# Side-chain swaps in an antibody against a helix-turn-helix regulator

The target was a helix-turn-helix transcriptional regulator from Actinomycetes.

Target sequence (residues named without a prefix): MAVLRSQLGLSIKDLAGVAGVSERRAHAWLAGTGHPSPAAVARLDTAHRTFQQQLRERLTVLLRSRTRPVVLSVAGEDEVAQVAALAVVLELRGIPYRLQDTTTA

Starting antibody Fv (heavy chain H: and light chain L:, each numbered sequentially): VH: QVQLQQPGTELVNPGASLKMSCKTSGYTFTDYWMHWVKQTPGQGLEWIGAIYHDEDDTSYSQKFKGKATLTTDTSSSTAYMQLSSLTSEDSAVYYCARGDYDYMDYWGQGTSVTVSS VL: QIVLTQSPSSLAVSVGEKVTLSCKSSQSLHDKNLGQNLLAWYQQKSGRSPKLLLHWASTRQSGVPDRFTGSGSGTDFTLTISSVKAEDLAVYYCQQGFSKPFTFGGGTKLEIK

The two are predicted to dock like this:
């Protein structure tokens, strides 16, 4: 559970909303107590597939661009997980990239 | 088979309180939200609130705060709604509905509440 | 709170006709984490409780005939009945689960000529 939450960049509140449970239940899962229901697992799987699809779409755009280095912009907390995943792929492909924080806060 | 059983009718006096039940079977009670919905001919369907597991995990529409109180008895797989300080505007059909967080997949038959004037 | 506007308010059709019911939301119902629009459709026959037809705009509930389909995204959603049957006489409601308080549309009454 903690690995999936970290990979998707979800707050505990967002994890609870995705899984369709209370924040109290989500906290218990992260503490190692209880099990997600089949309904909660299905919702979490949907969120994981959505993240992967968004990642693939963004990667396709970046790979079609001829601009180097690839500039990965982070506009908010929910983008950090996608940017981290993109950076790993670019490293594995040997494509030069750099990070740029576009937030003004 | 998922079932939600509600009392069919309640006739009550103005100013009284009413606690109505929603007895469930055929699923793990604590795995789902229990929603409560009011239906009137003039205002259609209105979401009252929902409870997950017990009273610590409740959410209410602002319109129904102070009017409705949601509780559960997990040992009997039963959800309850109490309506307080009843008026004729509280006359309606009240549904309990099991659901995932954002939608309601199984509904009780509804409790028809009539508040005598 | 999010307002759902259903149209038409009522219509009458013959058996076998295609019917399209509209639900418009005052704001987007798209949940970025789920990649889904948090809109549900219910059927309510006279004297009975609502029955869930579709959730997340287009996901059909088990046991619901495939003549019922849902489409749309963001703020504009439709329920389509590809070939209406006499048993489809009901009021149809949309409901958003994106933001509390959850809200319902005013309903569309479907009559059979």
């Amino acid at each position: 559970m903690a690995v999936l939450r970290s990979q998707l960049g979800l707050s505990i509140k967002d994890l609870a909303g995705v899984a369709g449970v209370s924040e109290r239940r989500a906290h218990a899962w992260l503490a190692g107590t209880g099990h997600p229901s089949p309904a909660a697992v299905a919702r979490l799987d949907t969120a994981h597939r959505t993240f992967q699809q968004q990642l693939r779409e963004r990667l396709t755009v970046l790979l079609r661009s001829r601009t180097r280095p690839v500039v990965l912009s982070v506009a908010g907390e929910d983008e950090v997980a996608q940017v981290a995943a993109l950076a790993v792929v670019l490293e594995l492909r040997g494509i030069p990239y750099r990070l740029q924080d576009t937030t003004t806060a | 088979q998922v079932q939600l059983q509600q009392p069919g009718t309640e006739l009550v006096n103005p100013g009284a309180s009413l606690k109505m039940s929603c007895k469930t079977s055929g699923y793990t009670f604590t795995d789902y939200w229990m929603h409560w919905v009011k239906q009137t001919p003039g205002q259609g369907l209105e979401w009252i609130g929902a409870i997950y597991h017990d009273e610590d995990d409740t959410s209410y529409s602002q319109k129904f705060k102070g009017k409705a109180t949601l509780t559960t008895d997990t040992s009997s797989s039963t959800a309850y709604m109490q309506l307080s300080s009843l008026t004729s505007e509280d006359s309606a059909v009240y549904y309990c509905a099991r659901g995932d967080y954002d939608y309601m997949d199984y509904w009780g038959q509804g409790t028809s509440v009539t508040v005598s004037s | 709170q999010i307002v759902l506007t259903q149209s038409p308010s009522s219509l009458a059709v013959s058996v076998g006709e295609k019917v399209t019911l509209s639900c418009k939301s005052s704001q987007s119902l798209h949940d970025k984490n789920l990649g889904q629009n948090l809109l549900a459709w219910y059927q309510q026959k006279s004297g009975r409780s609502p029955k869930l037809l579709l959730h997340w705009a287009s996901t059909r509930q088990s046991g619901v005939p495939d003549r019922f389909t849902g489409s749309g995204s963001g703020t504009d959603f439709t329920l389509t009945i590809s070939s209406v049957k006499a048993e489809d006489l009901a009021v149809y409601y949309c409901q958003q689960g994106f933001s509390k308080p959850f809200t319902f549309g005013g309903g569309t009454k479907l009559e059979i000529k």

Every structure and binding outcome here is a prediction from a modeled interface, not a measurement.

## Mutant 1

This mutant put phenylalanine in place of H:Tyr52, aspartate in place of H:Glu55 and histidine in place of L:Asn33. In CDR-H2, the tyrosine lay against Val21, Ser22 and Arg25, while the glutamate had no lasting contact. The asparagine, in CDR-L1, touched Leu10 and Val18.

The swaps seemed to help predicted binding, and the mutant became the parent. H:Phe52 kept the same partners, suggesting that the hydroxyl was dispensable, and L:His33 additionally reached Asp14. H:Thr30 and H:Asp31 also engaged Arg25, though H:Asp57 stopped packing against Arg24. No single swap could be credited.

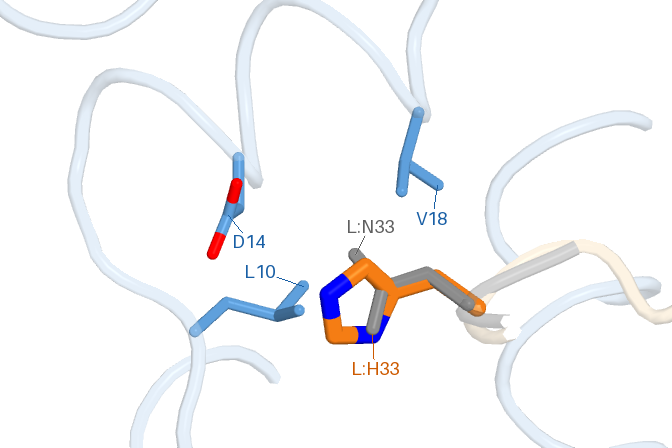
Histidine in place of L:Asn33 near Leu10, Asp14 and Val18, with the old side chain gray, the new one orange and target residues blue. These views use one predicted model apiece and draw its polar contacts as dashes; the text counts only contacts that most of the models share.

## Mutant 2

Threonine went in place of H:Asp100, a CDR-H3 residue salt-bridged to Arg43, and asparagine in place of L:Asp31, which had no steady contact.

Predicted affinity was higher than the parent's, so both swaps were carried forward. H:Thr100 hydrogen-bonded to Arg43, while H:Asp31 lost its salt bridge to Arg25. The contacts did not explain the gain; perhaps Arg43, already paired with H:Asp102, needed no second acid.

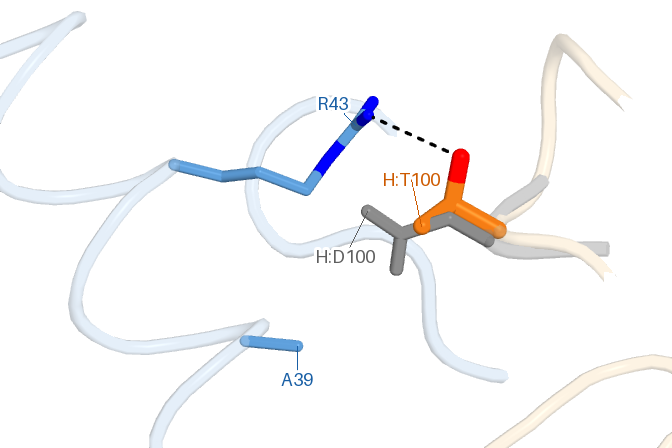
Threonine in place of H:Asp100, with Ala39 and Arg43.

## Mutant 3

The swaps were isoleucine in place of H:Tyr32, tyrosine in place of both H:His53 and H:Asp102, and asparagine back in place of L:His33. The old residues had, respectively, touched Ala39, hydrogen-bonded to Arg25, salt-bridged to Arg43, and contacted Leu10, Asp14 and Val18.

The mutant was predicted to lose much affinity, and the parent stayed. No reliable pose emerged. Removing the remaining acid on Arg43 was one plausible cause among several.

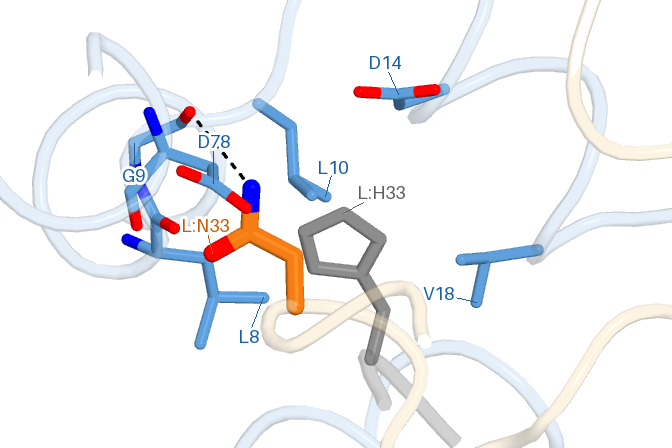
Asparagine in place of L:His33, with Leu10, Asp14 and Val18.

## Mutant 4

Arginine went in place of H:Asp56, which was salt-bridged to Arg24, and isoleucine in place of H:Tyr101, which rested on Gly20. Isoleucine in place of H:Met34 and leucine in place of L:Phe102 changed positions without regular target contact.

These changes seemed to improve modeled binding, and all passed into the new parent. H:Ile101 still covered Gly20. H:Arg56 lay along Arg24 and made a backbone hydrogen bond with it, despite their like charges. Neighboring H:Asp57, salt-bridged to Arg24 in this design, may have offset the repulsion.

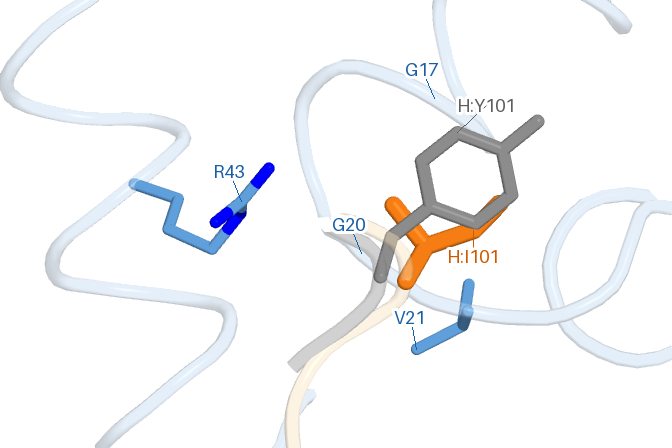
Isoleucine in place of H:Tyr101, with Gly17, Gly20, Val21 and Arg43.

## Mutant 5

Tryptophan went in place of H:Phe52, the ring on Val21, Ser22 and Arg25, and arginine in place of H:Asp102, the partner of Arg43. Alanine went in place of L:Leu34, which touched Val18, Arg43 and Thr46 and hydrogen-bonded through its backbone to Thr50.

Predicted affinity was far lower than the parent's, and the mutant was dropped. It could not be placed confidently. Charge reversal beside Arg43, lost leucine packing or an oversized ring could each have contributed.

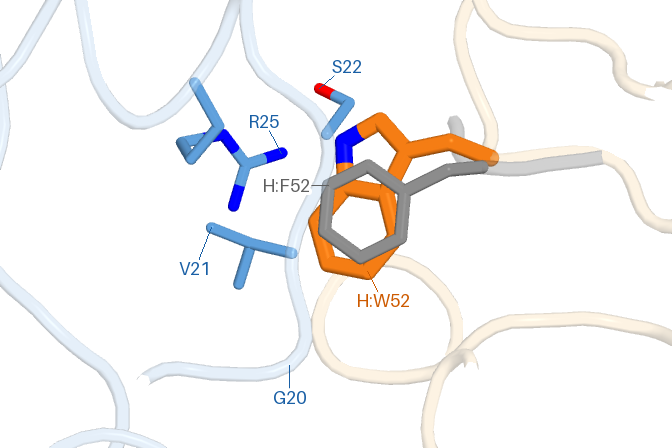
Tryptophan in place of H:Phe52, laid onto the parent's pose, with Val21, Ser22 and Arg25.

## Mutant 6

Serine went in place of H:Thr100, which both hydrogen-bonded to and leaned on Arg43. Tyrosine went in place of L:Gly35, a CDR-L1 residue grazing Thr50.

The mutant was expected to lose affinity and was not kept. Serine retained the hydrogen bond but, lacking a methyl group, lost the packing. L:Tyr35 contacted Thr50 and Phe51 and hydrogen-bonded to Gln54. However, the bonds from H:His53 to Arg25 and H:Arg56 to Arg24 disappeared, as did L:Leu34's contact with Thr46, suggesting a shifted fit.

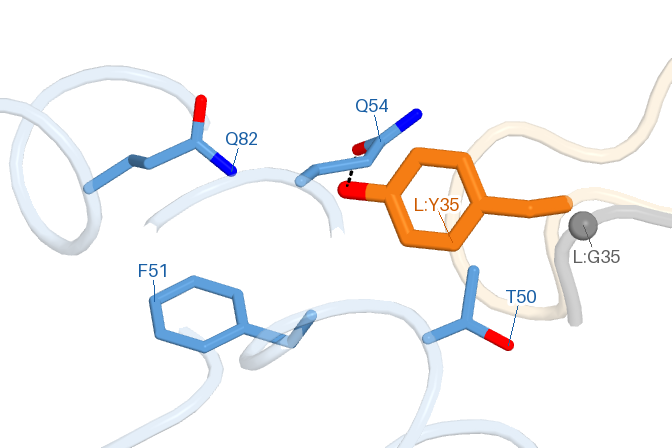
Tyrosine in place of L:Gly35, with Thr50, Phe51 and Gln54.

## Mutant 7

Leucine went in place of H:Phe52, which spanned Val21, Ser22 and Arg25. Tyrosine went in place of L:His33, which sat against Leu10, Val18 and Asp14, hydrogen-bonding to the last.

The pair seemed to hurt predicted binding, so the parent stood. L:Tyr33 kept those contacts and added a hydrogen bond to Asp78, but H:Leu52 reached only Val21. Contacts with Arg24 and H:Thr100's bond to Arg43 were also lost. Leucine probably covered this patch less well than a flat ring.

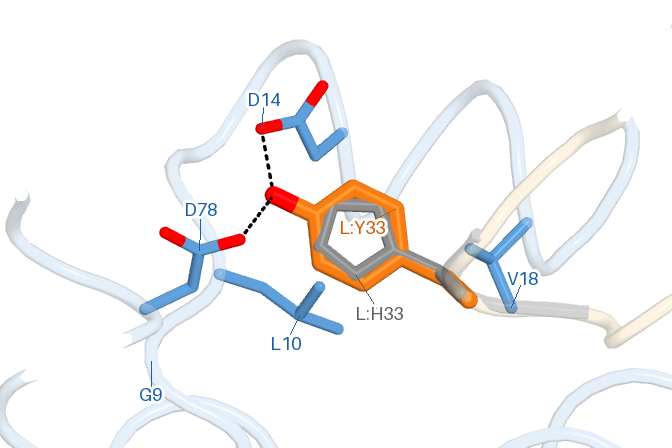
Tyrosine in place of L:His33, with Leu10, Asp14, Val18 and Asp78.

## Mutant 8

Lysine went in place of H:Asp57, which hydrogen-bonded to Ser22 and salt-bridged to Arg24. Isoleucine went in place of L:Trp56, a CDR-L2 residue lying against Arg43 and Thr46.

Modeled affinity fell far below the parent's, and neither swap was retained. Neither new residue held a contact, and other links to Ala39, Arg24 and Arg25 vanished. Lysine was likely repelled by Arg24, while isoleucine lacked the broad face that tryptophan can offer an arginine.

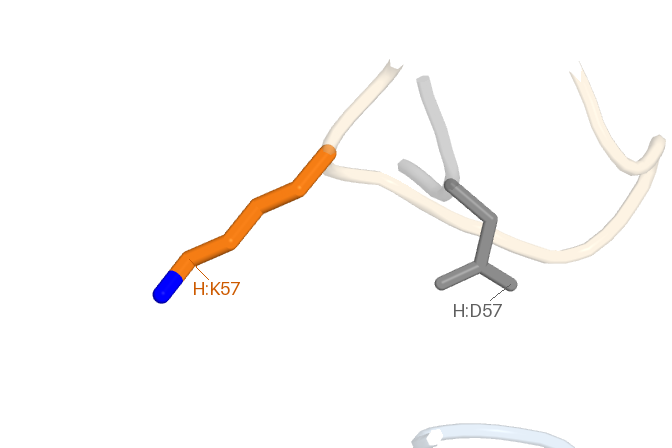
Lysine in place of H:Asp57, with the parent laid onto the new pose and no target residue close enough to draw.

## Mutant 9

Glutamate went in place of H:Asp31, which paired with Arg25 and touched Ser37. Isoleucine went in place of H:Thr100 on Arg43, valine in place of H:Ile101 on Gly20, and lysine in place of L:Leu34 against Val18, Arg43 and Thr46.

The mutant was predicted to lose a great deal of affinity and was discarded. Its pose was uncertain. Arg43 may have suffered twice, losing a hydrogen-bonding hydroxyl and gaining a positive neighbor.

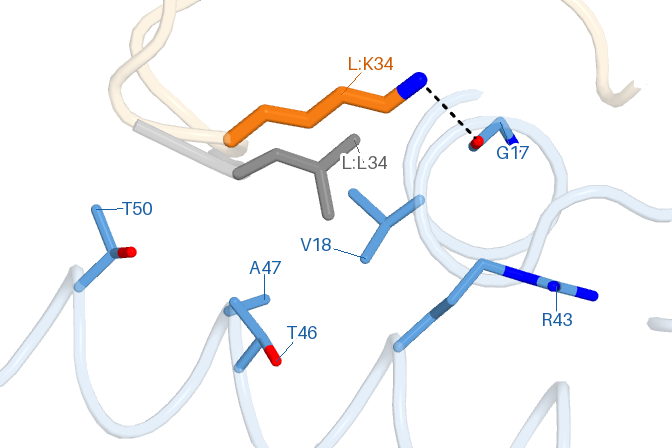
Lysine in place of L:Leu34, with Val18, Arg43, Thr46 and Thr50.

## Mutant 10

Leucine went in place of H:Phe52 and asparagine in place of H:Asp57, which together had engaged Val21, Ser22, Arg24 and Arg25. Methionine went in place of H:Ile101 on Gly20, and alanine in place of L:Gly35 beside Thr50.

The combination seemed to hurt modeled binding badly, leaving the parent unchanged. Methionine and alanine packed against Gly20 and Thr50, but H:Leu52 lost Ser22, and H:Asn57 kept Ser22 while losing Arg24. Hydrogen bonds to Arg25, Arg43 and Asp14 broke elsewhere. Giving up both ring and charge plausibly loosened CDR-H2.

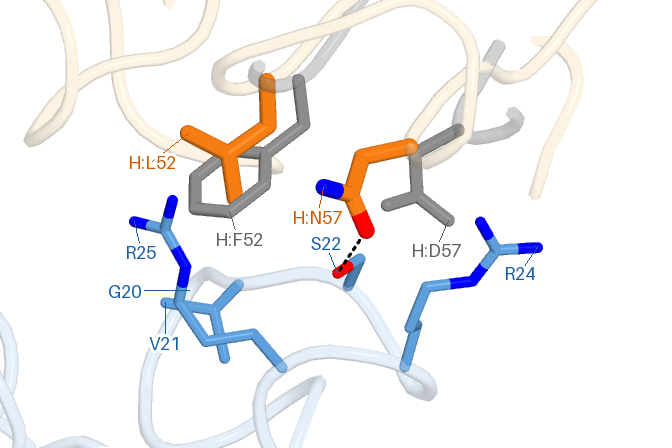
Leucine in place of H:Phe52 and asparagine in place of H:Asp57, with Val21, Ser22, Arg24 and Arg25.

## Mutant 11

Glutamate went in place of H:Thr30, whose backbone bonded to Arg25. Asparagine went in place of L:His33, the partner of Asp14, and histidine in place of L:Gly35 near Thr50.

Predicted affinity was lower than the parent's, and the swaps were set aside. The backbone bond survived, as it needs no particular side chain, and L:His35 packed against Thr50. L:Asn33 kept Leu10 and Val18 but missed Asp14, and H:His53 lost its bond to Arg25. Those losses probably outweighed the added packing.

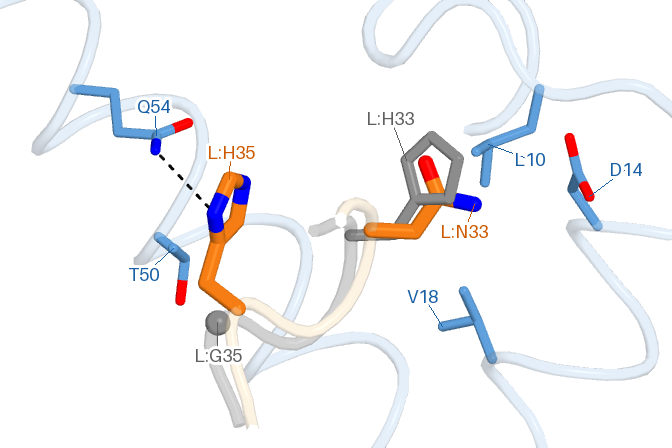
Asparagine in place of L:His33 and histidine in place of L:Gly35, with Leu10, Asp14, Val18 and Thr50.

## Mutant 12

Leucine went in place of H:Arg56, which lay on Arg24. The other swaps surrounded Arg43: histidine in place of salt-bridging H:Asp102, methionine in place of the barely contacting H:Tyr103, and glutamine in place of closely packed L:Leu34.

The mutant was expected to lose much affinity, so the parent remained. No dependable pose was found. Stripping Arg43 of both its acid and a hydrophobic neighbor was a likely cause.

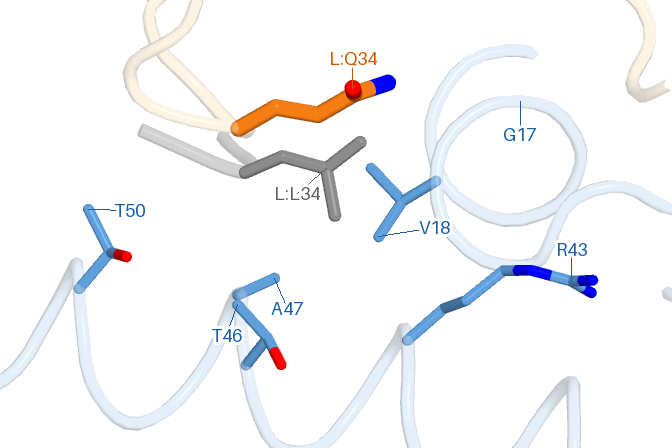
Glutamine in place of L:Leu34, with Val18, Arg43, Thr46 and Thr50.

## Mutant 13

Leucine went in place of L:Gly35, which skimmed Thr50, and arginine in place of L:Trp56, which covered Arg43 and Thr46.

These swaps seemed to damage predicted binding severely and were not adopted. The pose was unresolved. Since bulkier residues at L:35 had allowed poses in mutants 6 and 11, suspicion fell more on exchanging an aromatic face for a positive charge beside Arg43.

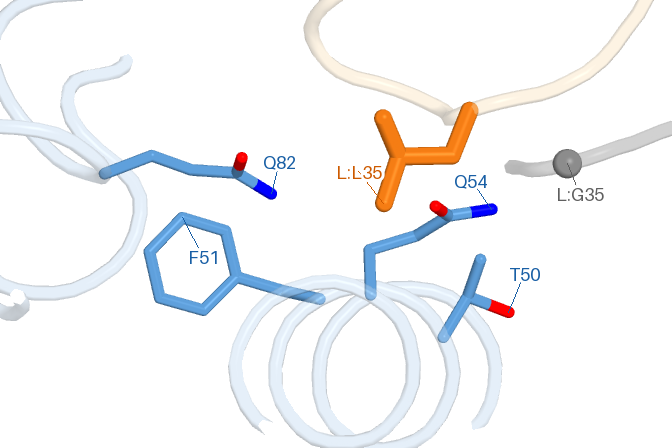
Leucine in place of L:Gly35, with Thr50, Phe51 and Gln54.

## Mutant 14

Aspartate returned in place of H:Arg56 beside Arg24, and serine went in place of H:Asp102, the acid on Arg43. Glutamate went in place of L:Gln61, which had no stable contact.

Computed affinity was far lower than the parent's, which was retained. The mutant had no trustworthy pose. Earlier parents had tolerated H:Asp56, so the missing salt bridge to Arg43 was the stronger suspect.

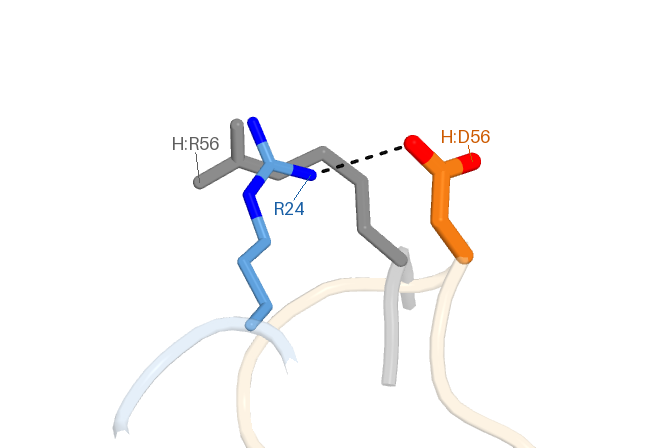
Aspartate in place of H:Arg56, with Arg24.

## Mutant 15

Glutamate went in place of both H:Phe52, on Val21, Ser22 and Arg25, and H:Asp57, on Ser22 and Arg24. Isoleucine went in place of L:Leu34, which bridged Val18, Arg43 and Thr46.

The mutant was predicted to lose affinity and went no further. H:Glu52 kept the packing and added hydrogen bonds to Ser22 and a salt bridge to Arg25. Yet H:Glu57 only brushed Arg24, H:Arg56 lost its backbone bond, and L:Ile34 missed Val18. Side-chain length and branching apparently mattered even when chemistry was conserved.

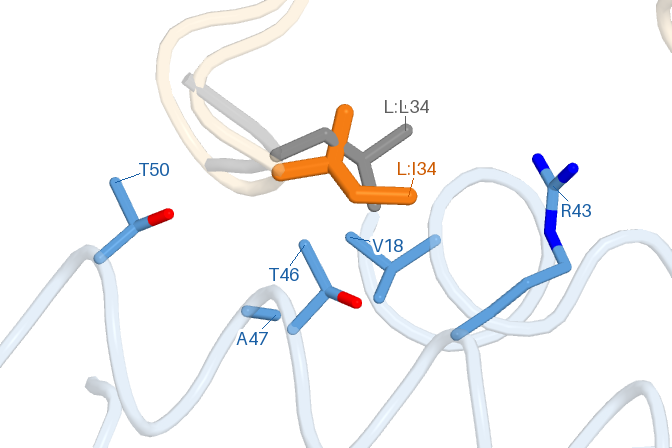
Isoleucine in place of L:Leu34, with Val18, Arg43, Thr46 and Thr50.

## Mutant 16

Glutamine went in place of H:Arg56 on Arg24, proline in place of H:Asp102 on Arg43, and tyrosine in place of L:Gly35 near Thr50.

The set seemed to hurt modeled binding greatly and was left behind. No convincing pose formed. Proline removed the salt bridge and may also have distorted CDR-H3.

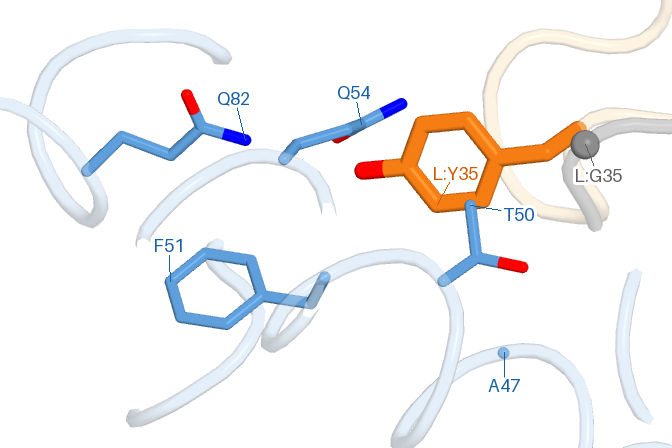
Tyrosine in place of L:Gly35, laid onto the parent's pose, with Thr50, Phe51 and Gln54.

## Mutant 17

Serine went in place of H:Asp31, the CDR-H1 acid on Arg25. Asparagine went in place of H:Thr100 and tyrosine in place of H:Asp102, both partners of Arg43.

Predicted affinity was far lower than the parent's, and nothing was carried forward. The pose was again indeterminate, probably because both arginines lost their countercharges at once.

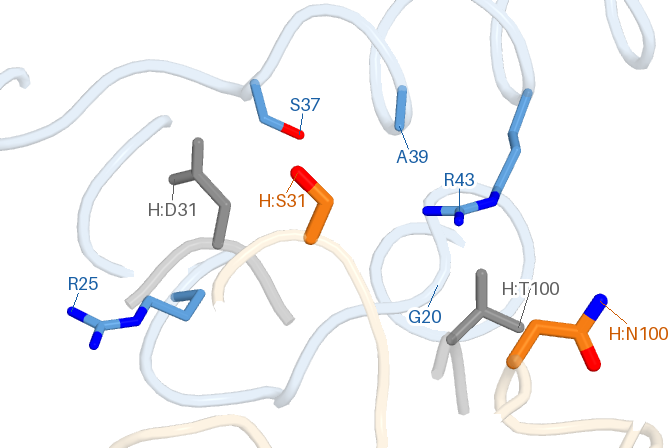
Serine in place of H:Asp31 and asparagine in place of H:Thr100, with Arg25, Ser37 and Arg43.

## Mutant 18

Leucine went in place of H:Phe52 and asparagine in place of H:Asp57, both neighbors of Ser22. Serine went in place of L:Trp56, which rested on Arg43 and Thr46.

The mutant was expected to lose much affinity, and the parent held. H:Leu52 touched only Val21, H:Asn57 hydrogen-bonded to Ser22 and Arg24 without a salt bridge, and L:Ser56 made no lasting contact. Ala39 packing and hydrogen bonds to Arg43 and Asp14 also went. Removing both aromatic side chains likely left too little buried surface.

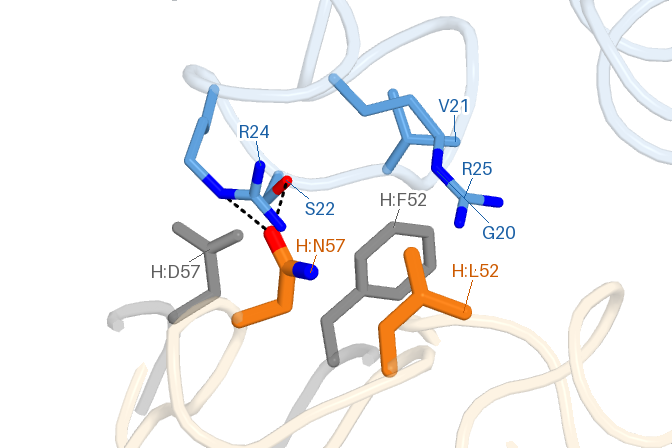
Asparagine in place of H:Asp57 and leucine in place of H:Phe52, with Val21, Ser22, Arg24 and Arg25.

## What the predictions favor

The best design was mutant 4, which included the swaps of mutants 1 and 2. Its predicted binding was far better than the starting antibody's, with moderate confidence in the modeled interface.

Final sequence: VH: QVQLQQPGTELVNPGASLKMSCKTSGYTFTDYWIHWVKQTPGQGLEWIGAIFHDDRDTSYSQKFKGKATLTTDTSSSTAYMQLSSLTSEDSAVYYCARGTIDYMDYWGQGTSVTVSS VL: QIVLTQSPSSLAVSVGEKVTLSCKSSQSLHNKHLGQNLLAWYQQKSGRSPKLLLHWASTRQSGVPDRFTGSGSGTDFTLTISSVKAEDLAVYYCQQGFSKPLTFGGGTKLEIK

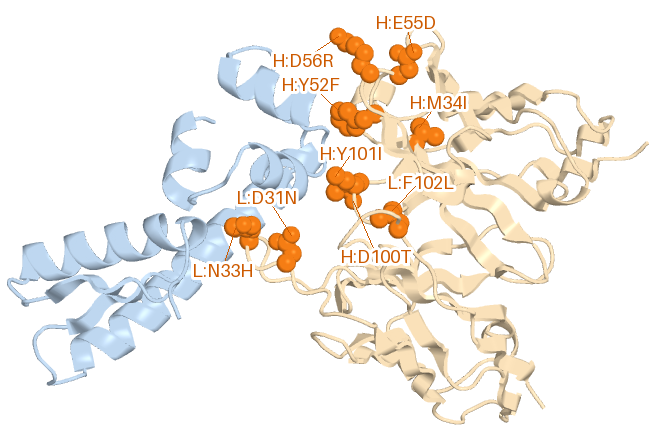
The final complex, with the target pale blue, the antibody pale orange and side chains that differ from the start as orange spheres.

Swaps always came in groups, so preferences at single positions remain inferences. Around the helical Arg43, the predictions favored aspartate at H:102, threonine at H:100, tryptophan at L:56 and leucine at L:34. Every mutant lacking that aspartate or tryptophan fared far worse.

Along the Gly20 to Ser22 loop and the adjoining Arg24 and Arg25, they favored phenylalanine at H:52 and aspartate at H:57. The unchanged H:Trp33 bonded to the Gly20 backbone, while H:Asp31 and H:His53 held Arg25. On the light chain, histidine at L:33 suited Asp14 and its hydrophobic neighbors, and the unchanged L:Lys32 paired with Asp78.

The predictions argued against positive charge at H:57 or around Arg43, although arginine was tolerated at H:56. They also disfavored shrinking the aromatic side chains at H:52 and L:56, or enlarging L:Gly35. New contacts did not pay when established ones were lost with them.